Antibody substitutions against a Rhizobiaceae flagellar protein

Target, a flagellar protein from Rhizobiaceae: MTGILNHLLGRSRRTLMAAAGAALMLAMPGAFAQDVTAPPAENAAANEVQQFCTNIADAARDQRYLLQRKELETLQASVDERIATLEKRRAEYEDWLKRRNDFLKQAELGLVDIYKTMKPDAAAGKLEMVRPEIAAAIVMKLPPRQSSLILSEMSDEKAAVLTNIISSASDPNTSKEPS

Starting antibody Fv, numbered sequentially along each chain: VH: QVQLVQSGAEVKKPGSSVKVSCKASGYTISFFITHWVRQAPGQGLEWIGYIVPIVVLDEYNQKFKDKATITADESTNTAYMELSSLRSEDTAVYYCARMNRIDFYWGQGTLVTVSS VL: DIQMTQSPSTLSASVGDRVTITCSASSSVSYLHWYQQKPGKAPKLLIYTASNLASGVPARFSGSGSGTEFTLTISSLQPDDFATYYCHQTHGSTNTFGQGTKVEVK

Every structure and binding outcome here was predicted from a modelled interface, and none was measured.

Candidate 1 changed heavy-chain phenylalanine 32 to tyrosine and light-chain glycine 92 to lysine. The phenylalanine had rested against target Gln106, and the glycine backbone had hydrogen-bonded to target Thr117. Under these substitutions, predicted affinity held about steady, and the starting design remained the baseline. The tyrosine kept the old contact, while the lysine only grazed the threonine. A new hydrogen bond from heavy-chain Asn100 to target Gln106 may have offset the lost one.

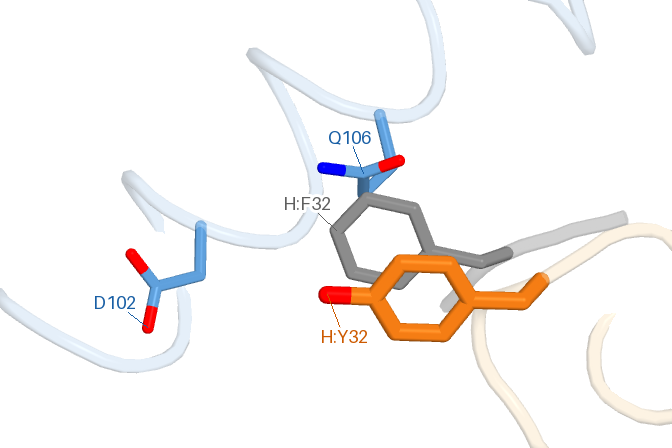
Heavy-chain phenylalanine 32 to tyrosine near target Asp102 and Gln106, with the old side chain gray, the new one orange and target residues blue. Here and below, any dashes link polar atoms that lie close in one sampled model; the description keeps to bonds found in a majority of the models.

Candidate 2 changed heavy-chain phenylalanine 31 to asparagine, tyrosine 50 to phenylalanine, valine 52 to threonine and valine 56 to phenylalanine. Position 31 had touched target Arg99, Asp102 and Phe103, position 50 target Ile114 and position 52 target Leu111, while 56 had no regular partner. The variant was predicted to associate more readily and became the baseline. Positions 50 and 52 kept their partners, while 31 and 56 brushed target Glu108 and Met129, respectively. Heavy-chain Ile33 moved from target Ile114 to Leu111, and light-chain Tyr31 gained a hydrogen bond to target Lys116. No single substitution clearly explained the gain.

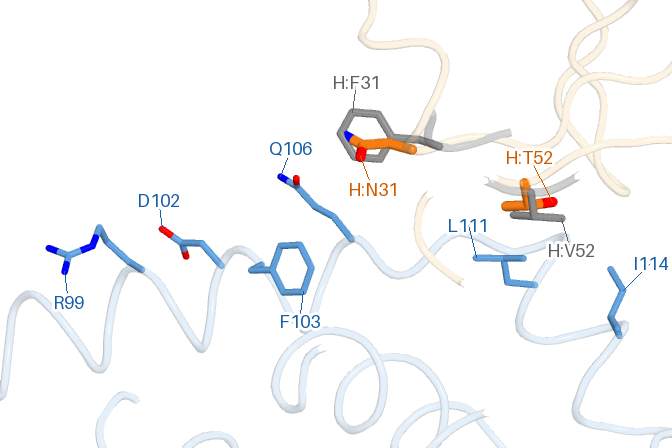
Heavy-chain phenylalanine 31 to asparagine and valine 52 to threonine near target Arg99, Asp102, Phe103 and Leu111.

Candidate 3 changed heavy-chain isoleucine 54 to phenylalanine and asparagine 100 to leucine. The isoleucine had touched target Ile134, and the asparagine had hydrogen-bonded to target Glu108 while lying against Leu109. Modelling suggested the pair would render the antibody a far less potent binder than the baseline. No reliable complex emerged, so contacts could not explain the loss.

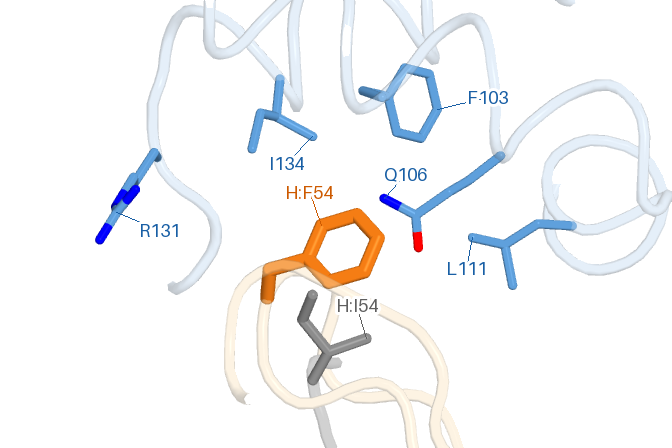
Heavy-chain isoleucine 54 to phenylalanine near target Phe103, Leu111 and Ile134.

Candidate 4 changed heavy-chain asparagine 31 to proline and asparagine 100 to leucine. The first had skimmed target Glu108, and the second had hydrogen-bonded to it and touched target Leu109. What the pair did to predicted binding was weaken it greatly. The proline met target Phe103 and the leucine met target Glu108, but heavy-chain Arg101 and light-chain Tyr31 lost their bonds to target Asp113. In this setting, a nonpolar side chain against a carboxylate was probably a poor exchange for those polar interactions.

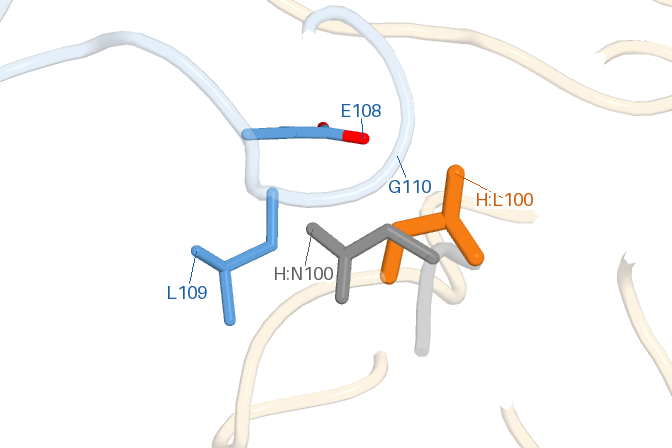
Heavy-chain asparagine 100 to leucine near target Glu108, Leu109 and Gly110.

Candidate 5 changed heavy-chain isoleucine 54 to leucine and arginine 101 to methionine. The isoleucine had contacted target Ile134, and the arginine had lain along target Leu109 and formed a salt bridge with Asp113. The main finding was a weaker predicted interaction. The antibody shifted, with the leucine adding target Phe103 and the methionine keeping target Leu109. Uncharged methionine could not preserve the salt bridge, and light-chain Tyr31 also lost its bond to target Asp113, which plausibly outweighed new hydrogen bonds from heavy-chain Asn31.

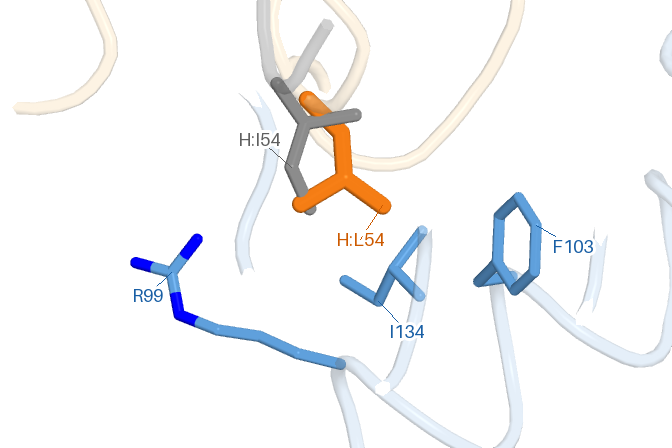
Heavy-chain isoleucine 54 to leucine near target Arg99, Phe103 and Ile134, with the old binder overlaid on the new pose.

Candidate 6 changed heavy-chain phenylalanine 32 to tyrosine, threonine 52 to valine and isoleucine 54 to phenylalanine. These had touched target Glu108, Leu111 and Ile134, respectively. With the three in place, the baseline was outperformed in predicted binding, and this candidate replaced it. The tyrosine met target Gln106, the valine kept its partner, and the phenylalanine spanned target Arg99, Phe103 and Ile134. Heavy-chain Val55 and Phe56 settled against target Phe103 and Met129, and heavy-chain framework Glu74 formed a salt bridge with target Arg99. The broad ring at 54 may have filled this largely hydrophobic patch better, although its contribution was not isolated.

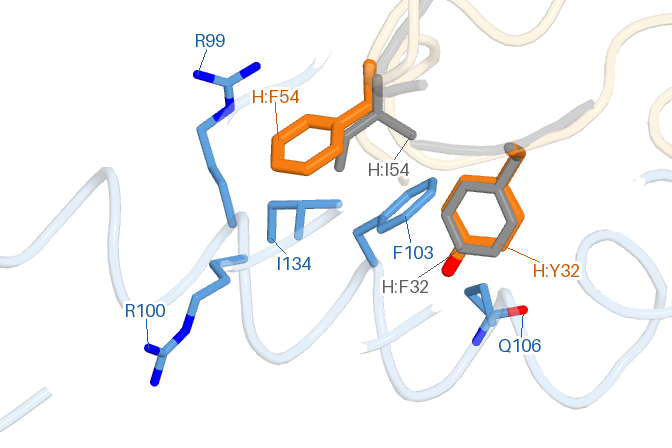
Heavy-chain isoleucine 54 to phenylalanine and phenylalanine 32 to tyrosine near target Arg99, Phe103, Gln106 and Ile134, with the old binder overlaid on the new pose.

Candidate 7 changed heavy-chain phenylalanine 54 to valine and phenylalanine 56 to isoleucine. The first ring had covered target Arg99, Phe103 and Ile134, and the second target Met129. Under these substitutions, predicted affinity went down. The isoleucine kept its partner, but the valine reached only target Phe103, and the heavy-chain Glu74 salt bridge disappeared. Valine was probably too short to span the patch.

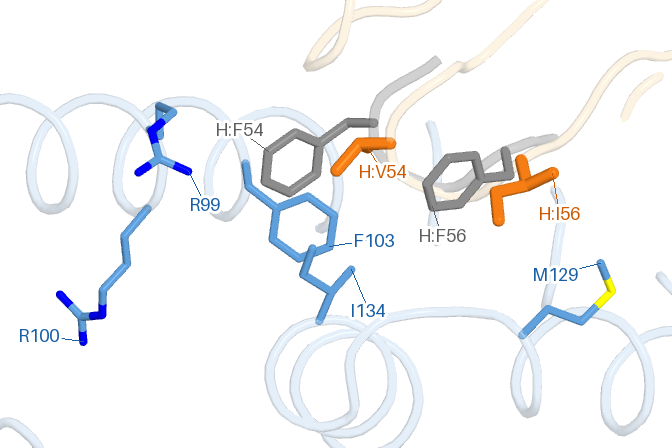
Heavy-chain phenylalanine 54 to valine and phenylalanine 56 to isoleucine near target Arg99, Phe103, Met129 and Ile134.

Candidate 8 changed heavy-chain phenylalanine 54 to glycine and phenylalanine 56 to valine, plus light-chain histidine 91 to phenylalanine. The heavy-chain rings had covered the target's Phe103 patch and Met129, and the histidine had grazed target Thr117. The variant was predicted to associate far less readily than the baseline. The antibody shifted, and none of the new residues held a lasting contact. Lost hydrophobic bulk was a likely cause.

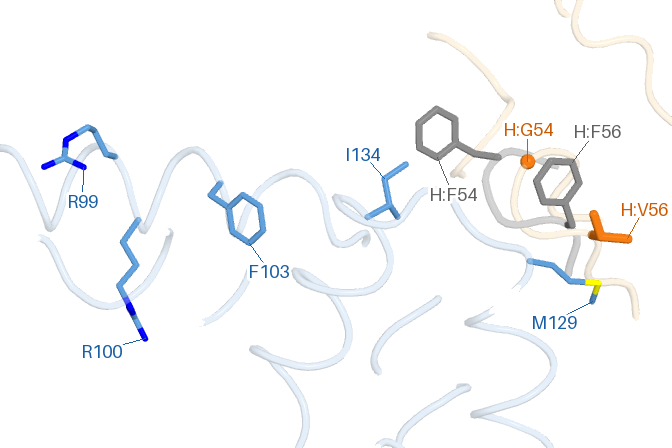
Heavy-chain phenylalanine 54 to glycine and phenylalanine 56 to valine near target Arg99, Phe103, Met129 and Ile134.

Candidate 9 changed heavy-chain asparagine 100 to threonine and isoleucine 102 to valine, plus light-chain glycine 92 to threonine. Both heavy-chain residues had leaned on target Leu109, and the glycine had skimmed target Asp113, Ile114 and Thr117. The substitutions were expected to leave a much less potent binder. Its placement was uncertain, and so was the cause.

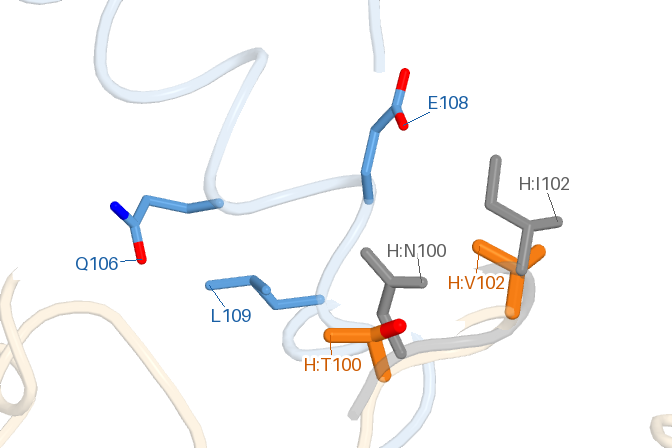
Heavy-chain asparagine 100 to threonine and isoleucine 102 to valine near target Gln106, Glu108 and Leu109.

Candidate 10 changed heavy-chain phenylalanine 50 to glutamine and phenylalanine 54 to leucine, plus light-chain glycine 92 to alanine. The rings had contacted target Ile114 and the Phe103 patch, respectively, and the glycine had lightly touched the target around Thr117. Their effect on predicted binding was to weaken it sharply. No dependable structure resulted, leaving reduced nonpolar burial as only a possible reason.

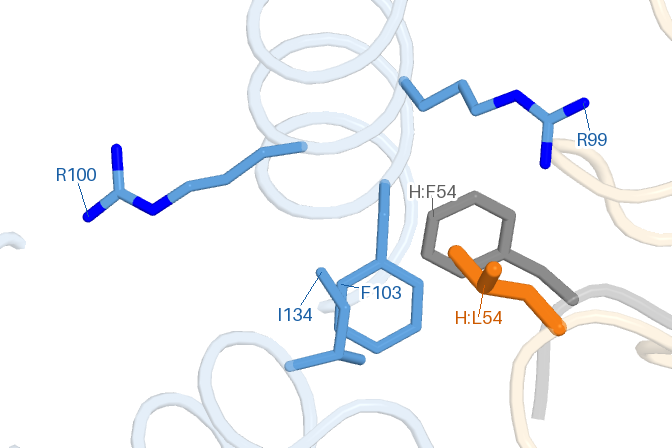
Heavy-chain phenylalanine 54 to leucine near target Arg99, Arg100, Phe103 and Ile134.

Candidate 11 changed light-chain tyrosine 31 to glutamine, glycine 92 to glutamate and serine 93 to glycine. The tyrosine had hydrogen-bonded to target Asp113, and the others had brushed target Ile114 and Thr117. The key result was a far weaker predicted interaction. The new contacts were unresolved, though glutamate close to target Asp113 might have been repelled.

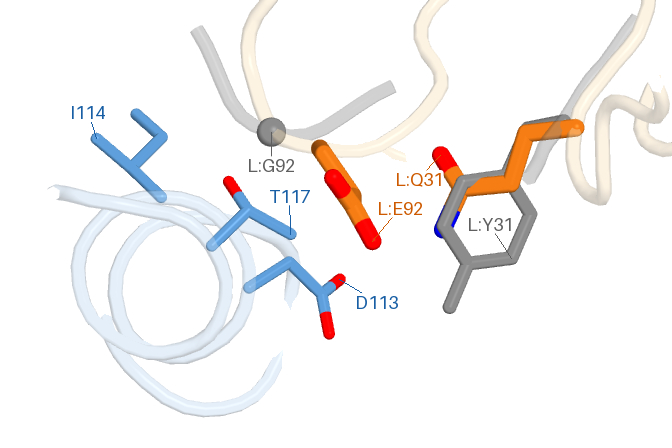
Light-chain glycine 92 to glutamate and tyrosine 31 to glutamine near target Asp113, Ile114 and Thr117, with the variant overlaid on the earlier pose.

Candidate 12 changed heavy-chain phenylalanine 50 to tyrosine and leucine 57 to phenylalanine. They had rested on target Ile114 and Lys126, respectively. With this pair introduced, the baseline remained by far the better predicted binder. The variant could not be placed reliably. Since the starting design had accommodated tyrosine at 50, crowding at 57 seemed plausible but unproven.

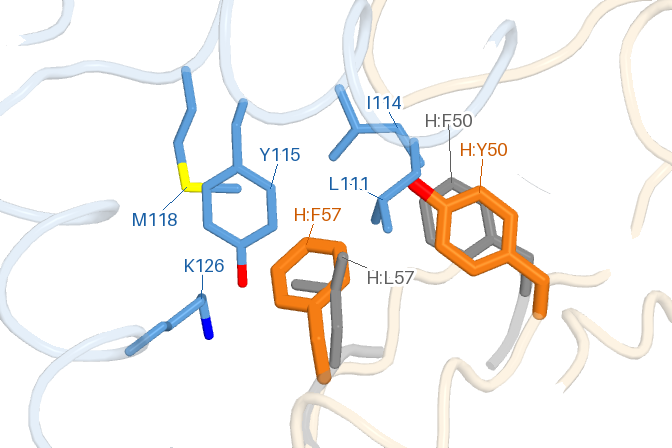
Heavy-chain leucine 57 to phenylalanine and phenylalanine 50 to tyrosine near target Ile114, Tyr115 and Lys126.

Candidate 13 changed heavy-chain phenylalanine 54 to leucine, plus light-chain glycine 92 to serine and serine 93 to glutamate. The ring had covered the target's Phe103 patch, and the light-chain pair had grazed target Ile114 and Thr117. Under these substitutions, computed affinity fell steeply. Without a trustworthy structure, the loss could not be assigned to either chain.

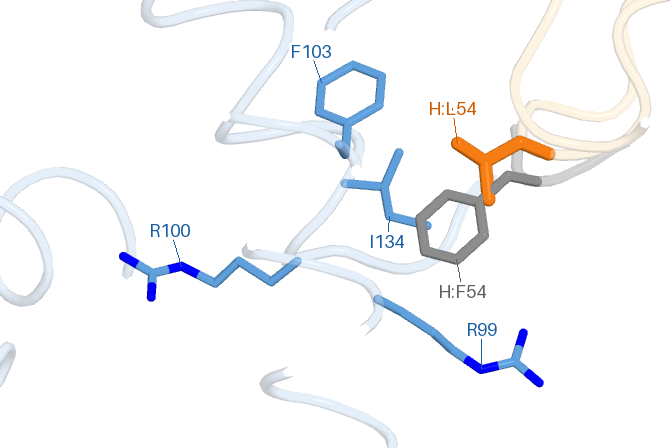
Heavy-chain phenylalanine 54 to leucine beside target Arg99, Arg100, Phe103 and Ile134.

Candidate 14 changed heavy-chain tyrosine 32 to arginine, phenylalanine 54 to leucine and isoleucine 102 to tyrosine. Their target partners had been Gln106, the Phe103 patch and Leu109, respectively. The variant was predicted to associate much less readily. The arginine lay against target Glu108, the new tyrosine kept target Leu109, and the leucine retained only target Ile134. Heavy-chain Val55 lost target Phe103 and heavy-chain Glu74 its salt bridge, suggesting a looser hold on that helix.

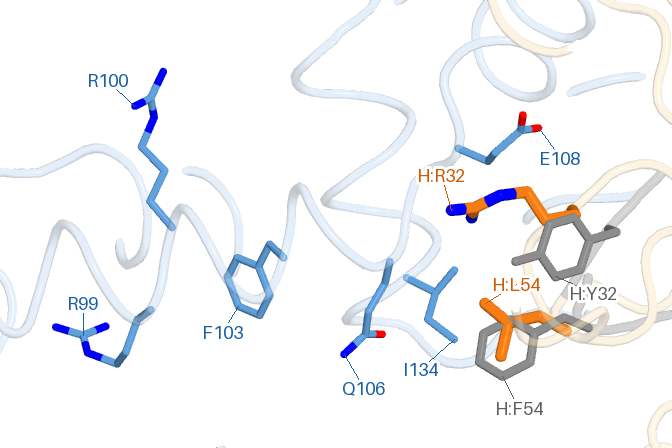
Heavy-chain phenylalanine 54 to leucine and tyrosine 32 to arginine near target Phe103, Gln106, Glu108 and Ile134.

Candidate 15 changed heavy-chain serine 30 to aspartate and arginine 101 to tyrosine, plus light-chain tyrosine 31 to arginine and serine 93 to methionine. The serines had made only glancing contacts. The old arginine and tyrosine had both bonded to target Asp113, and the arginine also to the target backbone at Glu108 and Leu109. Modelling suggested the set would make binding far less potent. No clear arrangement emerged, but replacing both partners of the target aspartate probably contributed.

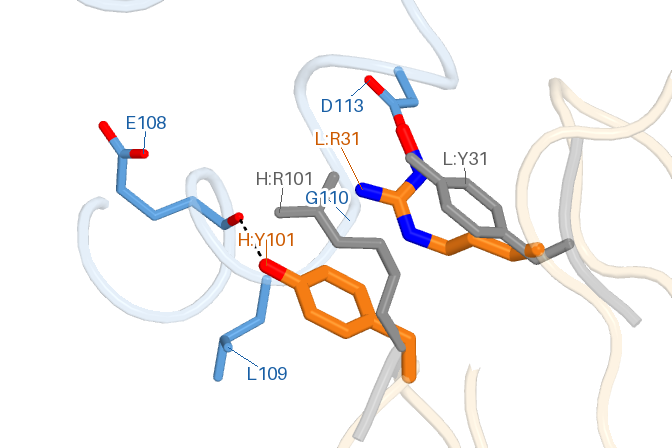
Heavy-chain arginine 101 to tyrosine and light-chain tyrosine 31 to arginine near target Glu108, Leu109 and Asp113.

Candidate 16 changed heavy-chain phenylalanine 56 to asparagine and isoleucine 102 to phenylalanine. They had sat against target Met129 and Leu109, respectively. What this did to predicted binding was weaken it severely. The asparagine scarcely reached the methionine, and although the new ring kept target Leu109, heavy-chain Arg101 lost its hydrogen bonds to the target backbone. Polarity at 56 or extra bulk at 102 could have been responsible.

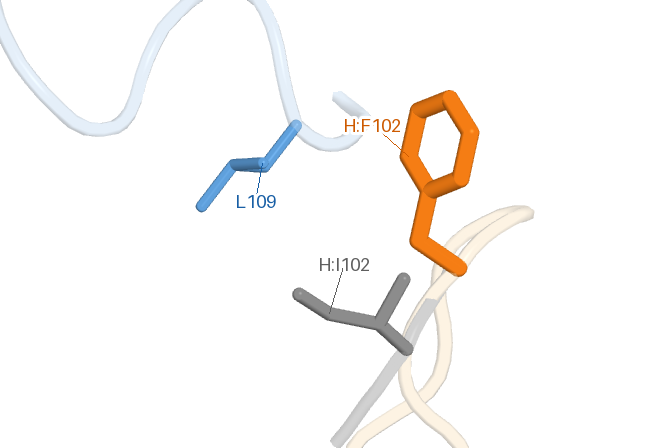
Heavy-chain isoleucine 102 to phenylalanine near target Leu109.

Candidate 17 changed heavy-chain asparagine 31 to proline and asparagine 100 to leucine. In this baseline they had touched target Phe103 and Leu109, respectively. The central result was a stronger predicted interaction, and the candidate became the baseline. The proline contacted target Arg99, Asp102 and Phe103, and the leucine nestled among target Gln106, Leu109, Gly110 and Leu111, although heavy-chain Arg101 gave up some backbone hydrogen bonding. The same pair had fared far worse in candidate 4, so its effect depended on the substitutions from candidate 6. With those present, heavy-chain Asn100 had no bond to target Glu108 to lose, and leucine apparently found a more hydrophobic seat.

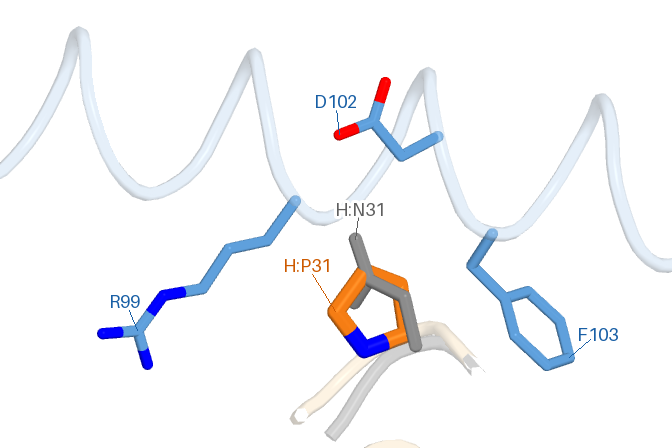
Heavy-chain asparagine 31 to proline near target Arg99, Asp102 and Phe103.

Candidate 17 was the best overall, with a confidently modelled interface and far better predicted binding than the start. It differed from the start by heavy-chain Pro31, Tyr32, Phe50, Phe54, Phe56 and Leu100.

Final sequence: VH: QVQLVQSGAEVKKPGSSVKVSCKASGYTISPYITHWVRQAPGQGLEWIGFIVPFVFLDEYNQKFKDKATITADESTNTAYMELSSLRSEDTAVYYCARMLRIDFYWGQGTLVTVSS VL: DIQMTQSPSTLSASVGDRVTITCSASSSVSYLHWYQQKPGKAPKLLIYTASNLASGVPARFSGSGSGTEFTLTISSLQPDDFATYYCHQTHGSTNTFGQGTKVEVK

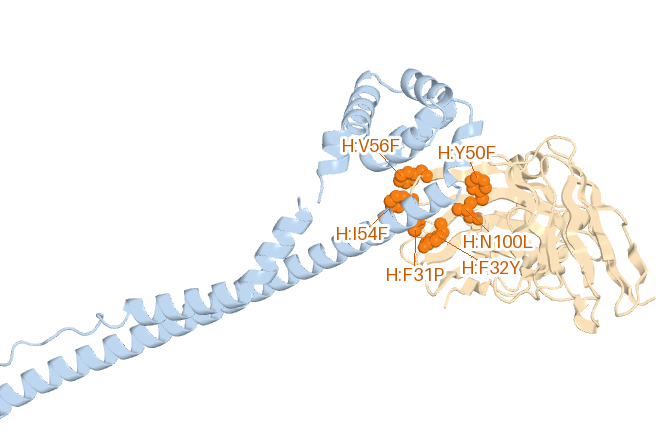
The whole final complex, with the target pale blue, the binder pale orange and side chains that differ from the start as orange spheres.

The predictions favored a mostly hydrophobic heavy-chain surface. Phe54 spanned target Arg99, Arg100, Phe103 and Ile134, with heavy-chain Pro31 and Val55 sharing target Phe103. Heavy-chain Phe56 covered target Met129, heavy-chain Phe50 and Leu57 met target Ile114, and the aliphatic heavy-chain Ile33, Val52 and Leu100 gathered around target Leu111.

They also favored polar partners for the target's charges: acidic heavy-chain Glu74 and Asp58 for target Arg99 and Lys126, and hydrogen-bonding heavy-chain Tyr32 and light-chain Tyr31 for target Asp102 and Asp113. Heavy-chain Arg101 appeared worth keeping, though in the final model it held target Leu109 without the earlier salt bridge.

The predictions disfavored combinations that shrank heavy-chain Phe54 or Phe56, enlarged heavy-chain Leu57, or replaced heavy-chain Arg101, heavy-chain Ile102 or light-chain Tyr31. No candidate altering light-chain positions 91 to 93 improved. Because substitutions always came in groups, these preferences remained inferences, and heavy-chain Pro31 with Leu100 was favored only once heavy-chain Tyr32, Val52 and Phe54 were in place.